# Reading a Binder Interface Through Its Mutations

The target is a DUF4262 domain-containing protein from Micromonosporaceae.

Target sequence: MRGRNWQPTERTGGPIDEVFDNLRQNIPHLLIERLDVTHPSDDDNVYFLGVSPRPDLVQIDTAPHGQPPFIIEADQRIVTDDPLHAATTTRAWLDQLTA

Starting binder sequence: SISKEFLRAFASLRNSNLAEVSDNRLERRAERFPPEVQEEVKEAFLEMKELVKEGKIEEAIKVLEEKFGEVVKGMSEDTQREYEALLDKLKSLQ

Predicted structure:
């Protein structure tokens, strides 16, 4: 299975939606893909974020329904419950990786 | 669980440009595994990366198959499919 594009209109119902809204507003050409699973026991709360044409620069894991804790991972890893902290860290890392 | 970490790791490797992914990224990935296997997993990921960078794709496939091919058979169907997708990606580089 491959990741699928996570569209701007798609919602988990949880705070990660605010993280993605913030990132989309501030990063032109942001790519978000969600891990695509077919079995309900498999964990699909994994997102791969990049900036075109580079599709996987930062990974974000959440709890079910887009809930914290958020694990933000690239060359470094942080764990945070705070959507603002997740958004600012992710943006900073995407900026660094695309500079 | 360890099955979830394999699923996430295979998905990450499939989504990345393995020749360009940093050693730090791969090390962060390996740290998600239980301590007793972390070093072995890290070494496998780094070896696969270096072989791909050198154009030694058949050897990278061997590392993937030798290290993970049997253990993945006991894991979820989605983990097995991500393993196969990663294997297919490597084959496409030949």

Every structure and every binding effect described here is computed, not measured: a model generates each interface, and the effect is predicted by scoring it.

## R to Y at position 28, R to K at position 32, D to Y at position 78

The running best is the starting binder. On helix 2, R28 lies against the target's E73, D75 and Q76, and its side chain hydrogen-bonds to the backbone of D75, while its own backbone bonds to R77. R32, also on helix 2, forms salt bridges with the target's D61 and E73. On helix 5, D78 touches V37 and D42 and hydrogen-bonds to T38 and to the backbone of T38 and H39.

The predicted effect is strongly negative, and the running best stands. The model finds no dependable placement for this candidate, so the new contacts can't be read. One plausible factor is that Y removes a charge at both 28 and 78, but the three mutations can't be separated.

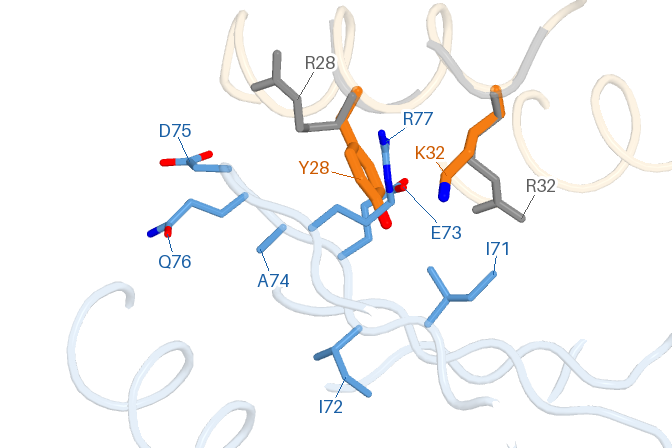
Mutations R28Y and R32K, laid onto the earlier pose, near target residues E73, D75 and R77; the old side chains are gray, the new ones orange and the target blue. Throughout, dashed lines are the polar contacts of just the one model drawn; the text goes by what most predictions agree on, which may be fewer bonds.

## R to S at position 8, S to Y at position 12, R to Q at position 28

On helix 1, R8 forms salt bridges with the target's D43 and D61 and rests on V46. S12, one turn along, only grazes F48, D56 and Q59. R28 has the contacts described above.

Again the predicted effect is strongly negative, so nothing is carried forward. The modelled interface is too uncertain to show what the new residues do. S and Q are both uncharged, so the candidate probably gives up attraction to the target's acidic residues, though Y12 may contribute too.

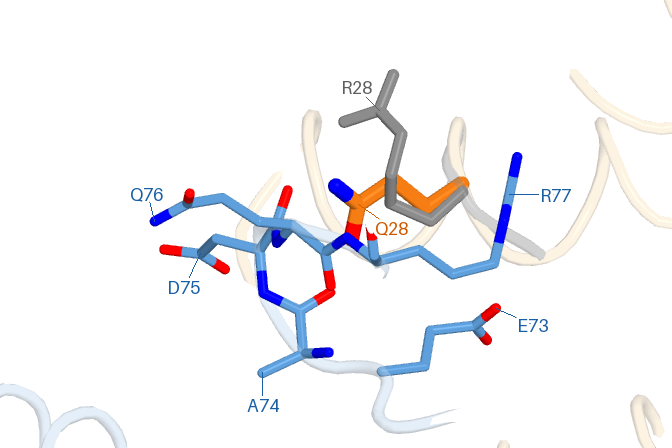
Mutation R28Q, laid onto the earlier pose, near target residues E73, D75, Q76 and R77.

## R to Y at position 32

This candidate has a single mutation, in the middle of helix 2. R32 bridges two acidic target residues, D61 and E73.

Its predicted effect is strongly negative, and here the loss belongs to one position. No trustworthy pose emerges for Y32. The likely reason is charge: Y can't form a salt bridge with either D61 or E73.

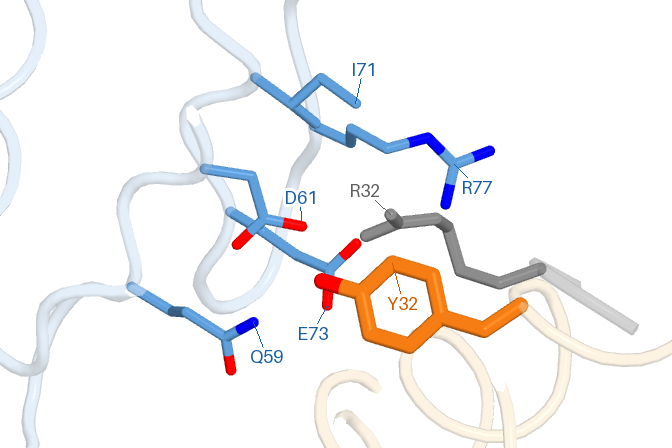
Mutation R32Y, laid onto the earlier pose, near target residues D61, E73 and R77.

## E to D at position 82

E82 sits on helix 5 and makes only light contact with the target's M1, R2, L35 and D36. The mutation keeps the negative charge and shortens the side chain.

For so small a change, the predicted effect is strongly negative. The interface isn't modelled with confidence, and the slight contacts of E82 don't explain the size of the loss. Reach may matter here, since charge is unchanged.

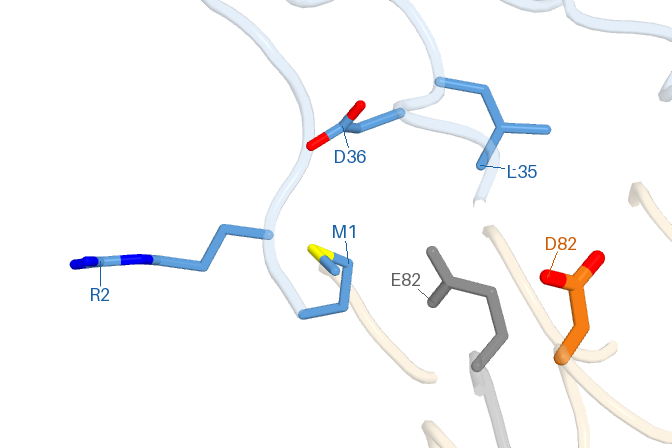
Mutation E82D near target residues M1, R2, L35 and D36.

## R to A at position 14, D to Q at position 78

R14, on helix 1, lies against the target's R2. D78 still has its contacts with V37, T38, H39 and D42, where its negative charge sits close to that of D42.

The predicted effect is positive, and this candidate becomes the running best. A14 still touches R2. Q78 moves to D42 and D43, hydrogen-bonding to the backbone of D43, and binder residue N15 gains contact with R2. L7 and A11, however, lose contacts. Removing a positive charge beside R2 may help, but the pair doesn't show which mutation matters.

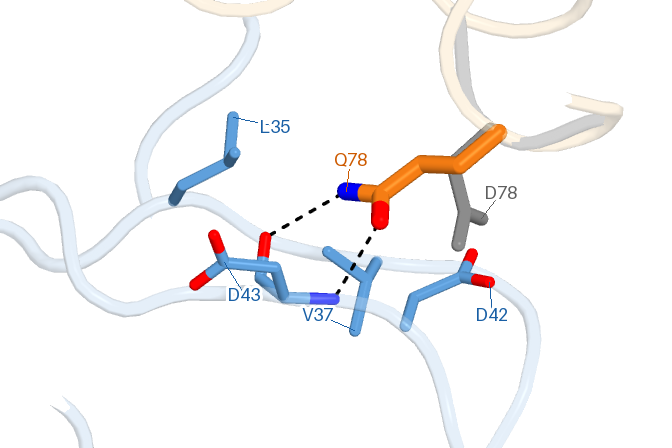
Mutation D78Q, with the old binder laid onto the new pose, near target residues V37, D42 and D43.

## N to I at position 24, A to E at position 85

N24, near the start of helix 2, lies against the target's D75. A85, on helix 5, touches R2.

The predicted effect is strongly negative, and the running best keeps N24 and A85. I24 still meets D75, while E85 merely grazes T38. Binder residue E5 gains a salt bridge with R77, but A14 and N15 lose their contacts with R2. A greasy I beside a charged D is a poor match, which may be part of the cause.

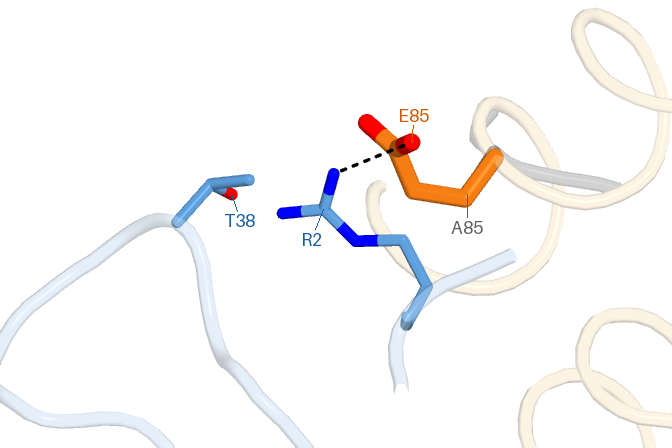
Mutation A85E near target residues R2 and T38.

## A to Y at position 11, S to A at position 22, R to E at position 29

In the running best, A11 on helix 1 touches the target's L35. S22, in the loop before helix 2, hydrogen-bonds to D75. R29, on helix 2, forms a salt bridge with E73.

This candidate's predicted effect is strongly negative. Its binding pose is unresolved, so no new contacts can be described. E29 would place a negative charge where R29 had paired with the acidic E73, a likely source of repulsion, although the other two mutations may share the blame.

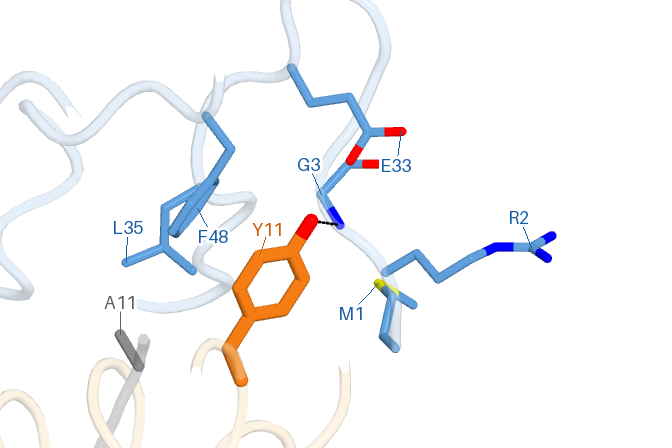
Mutation A11Y near target residues M1, R2, L35 and F48.

## R to K at position 8, N to R at position 15, R to K at position 29

R8 pairs with the target's D43 and D61, and R29 with E73. Between them, N15 on helix 1 touches R2 and F48 and hydrogen-bonds to D56 and to the backbone of R2 and G3.

The predicted effect is positive, and all three mutations are carried forward. K8 and K29 keep their salt bridges, and K29 adds a hydrogen bond to Q59. R15 gives up N15's hydrogen bonds but forms a salt bridge with E33. That new pairing of opposite charges may help, though no single mutation can claim the gain.

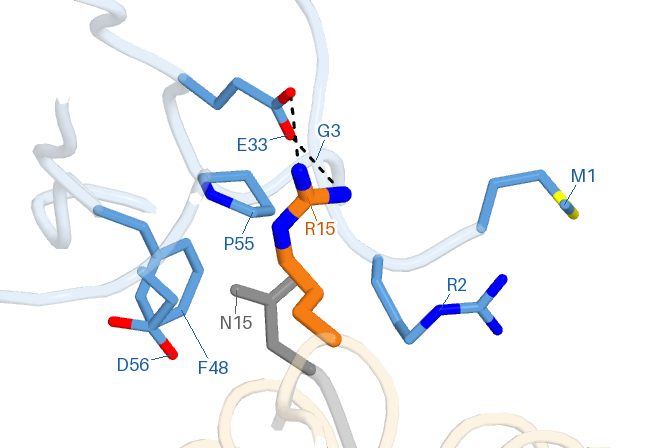
Mutation N15R near target residues R2, E33, F48 and D56.

## R to E at position 15, R to N at position 28, E to L at position 82

R15 now pairs with the target's E33 and lies along R2 and F48. R28 keeps its cluster of contacts with E73, D75, Q76 and R77, and E82 rests against R2.

The predicted effect is strongly negative, and the running best is kept. E15 pairs with R2 instead but brings its negative charge close to E33. N28 hydrogen-bonds to the backbone of A74 and D75 but loses the link to R77. L82 still touches R2. Repulsion at E33 is one likely contributor among the three changes.

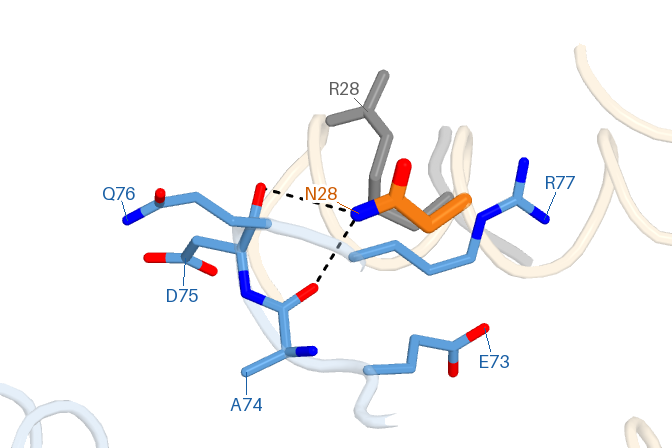
Mutation R28N near target residues E73, A74, D75 and R77.

## A to F at position 85

A85, on helix 5, is a small residue touching the target's R2. This mutation, made alone, replaces it with a large aromatic one.

The predicted effect is negative. F85 still touches R2 and no other contact is seen to change, so the contacts don't explain the result. The added bulk may be hard to accommodate.

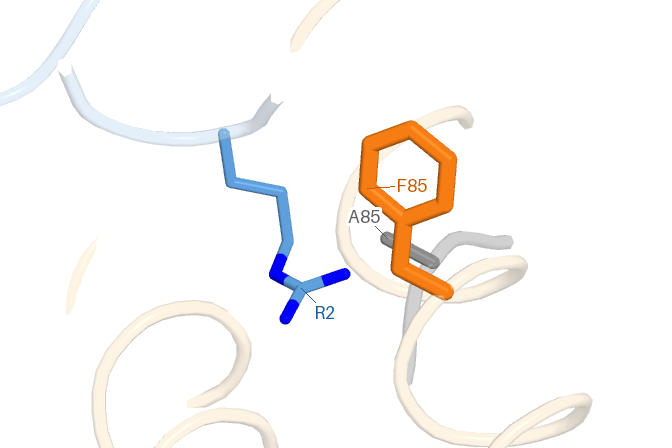
Mutation A85F near target residue R2.

## A to R at position 11, R to N at position 28

A11 now makes only slight contact with the target's L35 and F48. R28 has its usual contacts with E73, D75, Q76 and R77.

Once more the predicted effect is strongly negative. The model doesn't settle on a reliable interface, leaving the new contacts unknown. A long, charged R beside the nonpolar L35 and F48 is a doubtful fit, and N28 lacks the charge of R28. Either could be responsible.

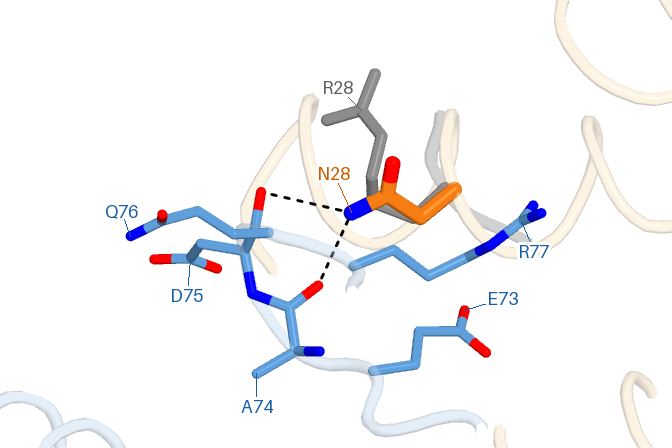
Mutation R28N near target residues E73, D75, Q76 and R77.

## K to I at position 8, K to V at position 29, Q to F at position 78

K8 forms salt bridges with the target's D43 and D61. K29 pairs with E73 and hydrogen-bonds to Q59. Q78 touches V37 and hydrogen-bonds to T38 and to the backbone of D36 and T38.

The predicted effect is negative. I8 keeps only V46, V29 just grazes E73, and F78 lies on D36, V37 and T38 without hydrogen bonds. Binder residue R25 also shifts from D56 to Q59 and E73. Three nonpolar side chains in a polar, acidic setting probably cost more than they return.

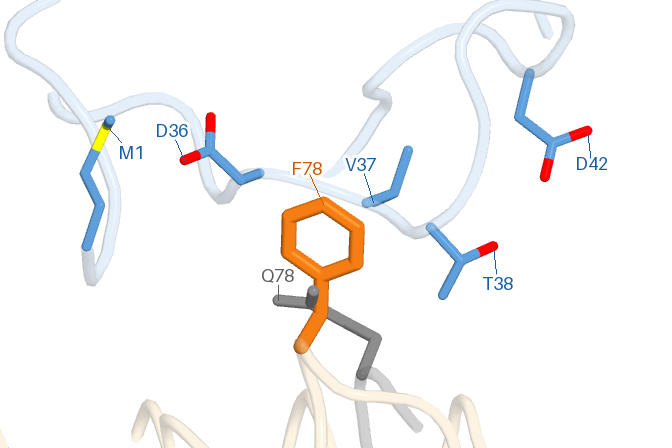
Mutation Q78F near target residues D36, V37, T38 and D42.

## K to F at position 8, R to K at position 25, R to I at position 32

K8 and R32 form salt bridges with acidic target residues: D43 and D61 for K8, D61 and E73 for R32. R25, on helix 2, pairs with D56, hydrogen-bonds to the backbone of D56 and L57, and touches A74.

The predicted effect is negative, and the running best doesn't change. F8 covers a wider patch, including L35, V46 and D61. K25 keeps its salt bridge but loses the bond to L57, and I32 touches only R77. Lost charge pairing at 8 and 32 is a reasonable explanation, but the mutations aren't separated.

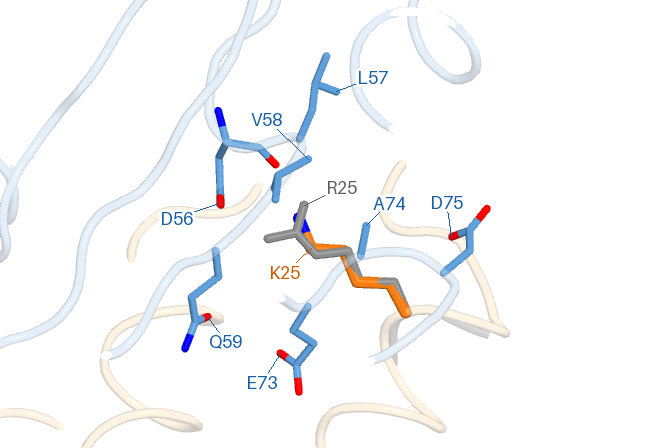
Mutation R25K near target residues D56, L57, E73 and A74.

## E to D at position 31

E31, on helix 2, forms a salt bridge with the target's R77. D keeps the charge on a shorter side chain.

The predicted effect is neutral, so the running best stays in place. D31 only grazes R77, and binder residue K29 loses its hydrogen bond to Q59. The shorter reach probably explains the lost salt bridge, which seems to contribute little to predicted binding.

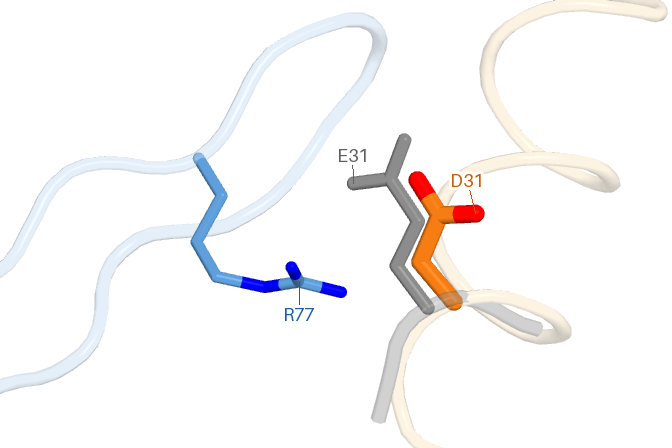
Mutation E31D near target residue R77.

## R to Q at position 32, A to Q at position 85

R32 pairs with the target's D61 and E73, and A85 touches R2.

The predicted effect is negative. Q32 has only a slight contact with R77, and Q85 has no lasting contact with the target. Elsewhere, K8 loses its salt bridge with D43. Q is polar but uncharged, so it can't replace the salt bridges of R32, a likely cause that Q85 leaves unproven.

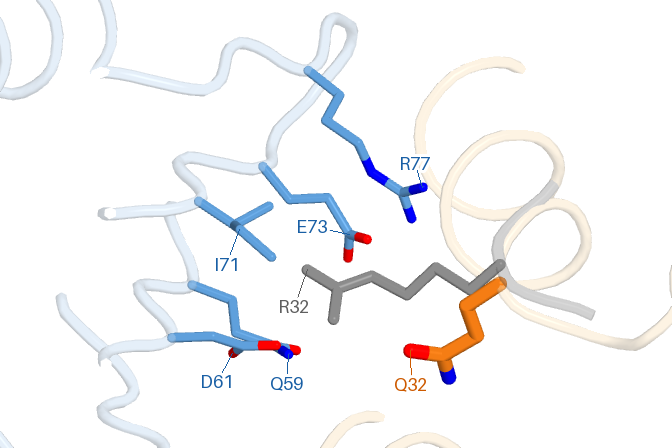
Mutation R32Q near target residues Q59, D61, E73 and R77.

## S to A at position 16, S to D at position 76

Both residues sit in loops at the margin of the interface. S16 has a slight contact with the target's D56, and S76 with D42.

The predicted effect is neutral. A16 makes no steady contact, D76 places a negative charge near that of D42, and K8 loses its salt bridge with D43. The original contacts were slight, so there was probably little to lose.

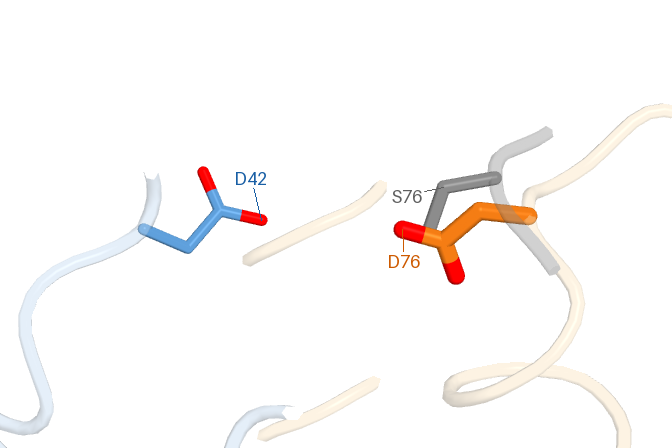
Mutation S76D near target residue D42.

## R to K at position 25

This mutation appeared earlier in a group and now stands alone. R25 pairs with the target's D56, hydrogen-bonds to the backbone of D56 and L57, and lies against D56 and A74.

The predicted effect is strongly negative. K25 keeps the salt bridge, the bond to the backbone of D56 and the contact with A74, but loses the bond to L57. Positive charge alone therefore seems insufficient: R has more hydrogen-bonding capacity than K, and this site appears to use it.

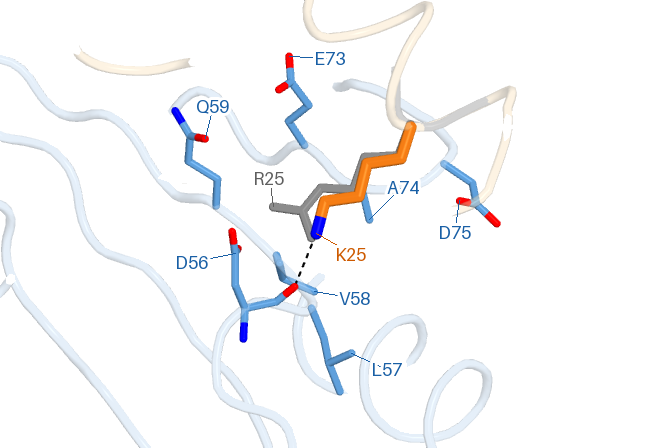
Mutation R25K near target residues D56, L57 and A74.

## Q to D at position 78

Q78 touches the target's V37 and hydrogen-bonds to T38 and to the backbone of D36 and T38. The mutation restores the D of the starting binder, now alongside the changes at 8, 14, 15 and 29.

The predicted effect is positive, and the candidate becomes the running best. D78 hydrogen-bonds to T38 and to the backbone of T38 and H39, and touches V37 and D42. K4 and L7 gain contacts too. A compact, acidic side chain appears to suit this polar loop, even with D42's like charge nearby.

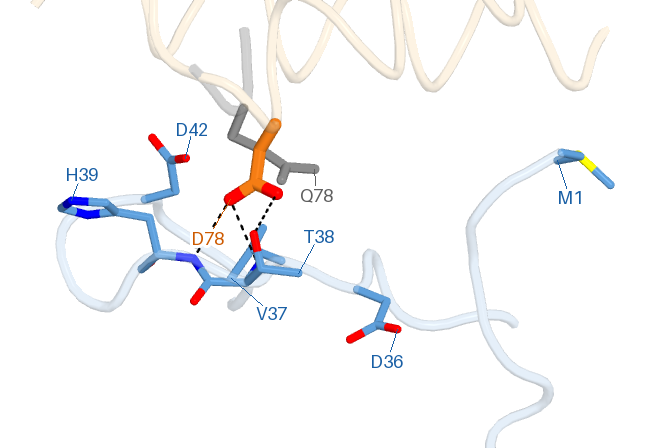
Mutation Q78D near target residues V37, T38, H39 and D42.

## The final design

The last candidate is the overall best, with a predicted effect strongly positive relative to the start. It differs from the starting binder by four mutations: R8K, R14A, N15R and R29K.

Final binder sequence: SISKEFLKAFASLARSNLAEVSDNRLERKAERFPPEVQEEVKEAFLEMKELVKEGKIEEAIKVLEEKFGEVVKGMSEDTQREYEALLDKLKSLQ

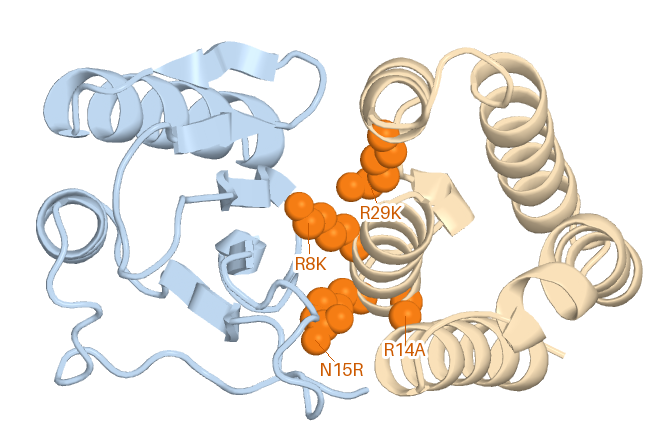
The whole final complex, with the target in pale blue, the binder in pale orange and the side chains that differ from the start as orange spheres.

## What the predictions favor against this target

The target presents many acidic residues, and the predictions favor meeting them with positive charge from helices 1 and 2. The clearest evidence is at R32, facing D61 and E73, where Y alone is strongly negative, and at R25, facing D56 and L57, where even K is strongly negative. R28 looks equally important, since every candidate replacing it fares badly, but it was never changed alone.

K serves well at 8 and 29, opposite D43, D61 and E73. Candidates with uncharged residues at either position, or E at 29, score worse, always in company. R15 opposite E33 belongs to a favorable group, and E15 to an unfavorable one. A14, near R2, also arrived in a favorable pair.

Helix 5 calls for different chemistry. D78 is favored over Q by a direct comparison, and E82 over D, although contacts don't fully explain the latter. Position 85 favors a small A over F. A11 is probably best left small as well, though Y and R were tried there only in combination.

Not every contact matters equally. E31 can become D with no predicted cost, and the loop positions 16 and 76 tolerate change together. The main things to avoid are removing positive charge opposite the acidic residues, placing negative charge near E33 or E73, and assuming that a similar side chain, such as K for R at 25, will do the same job.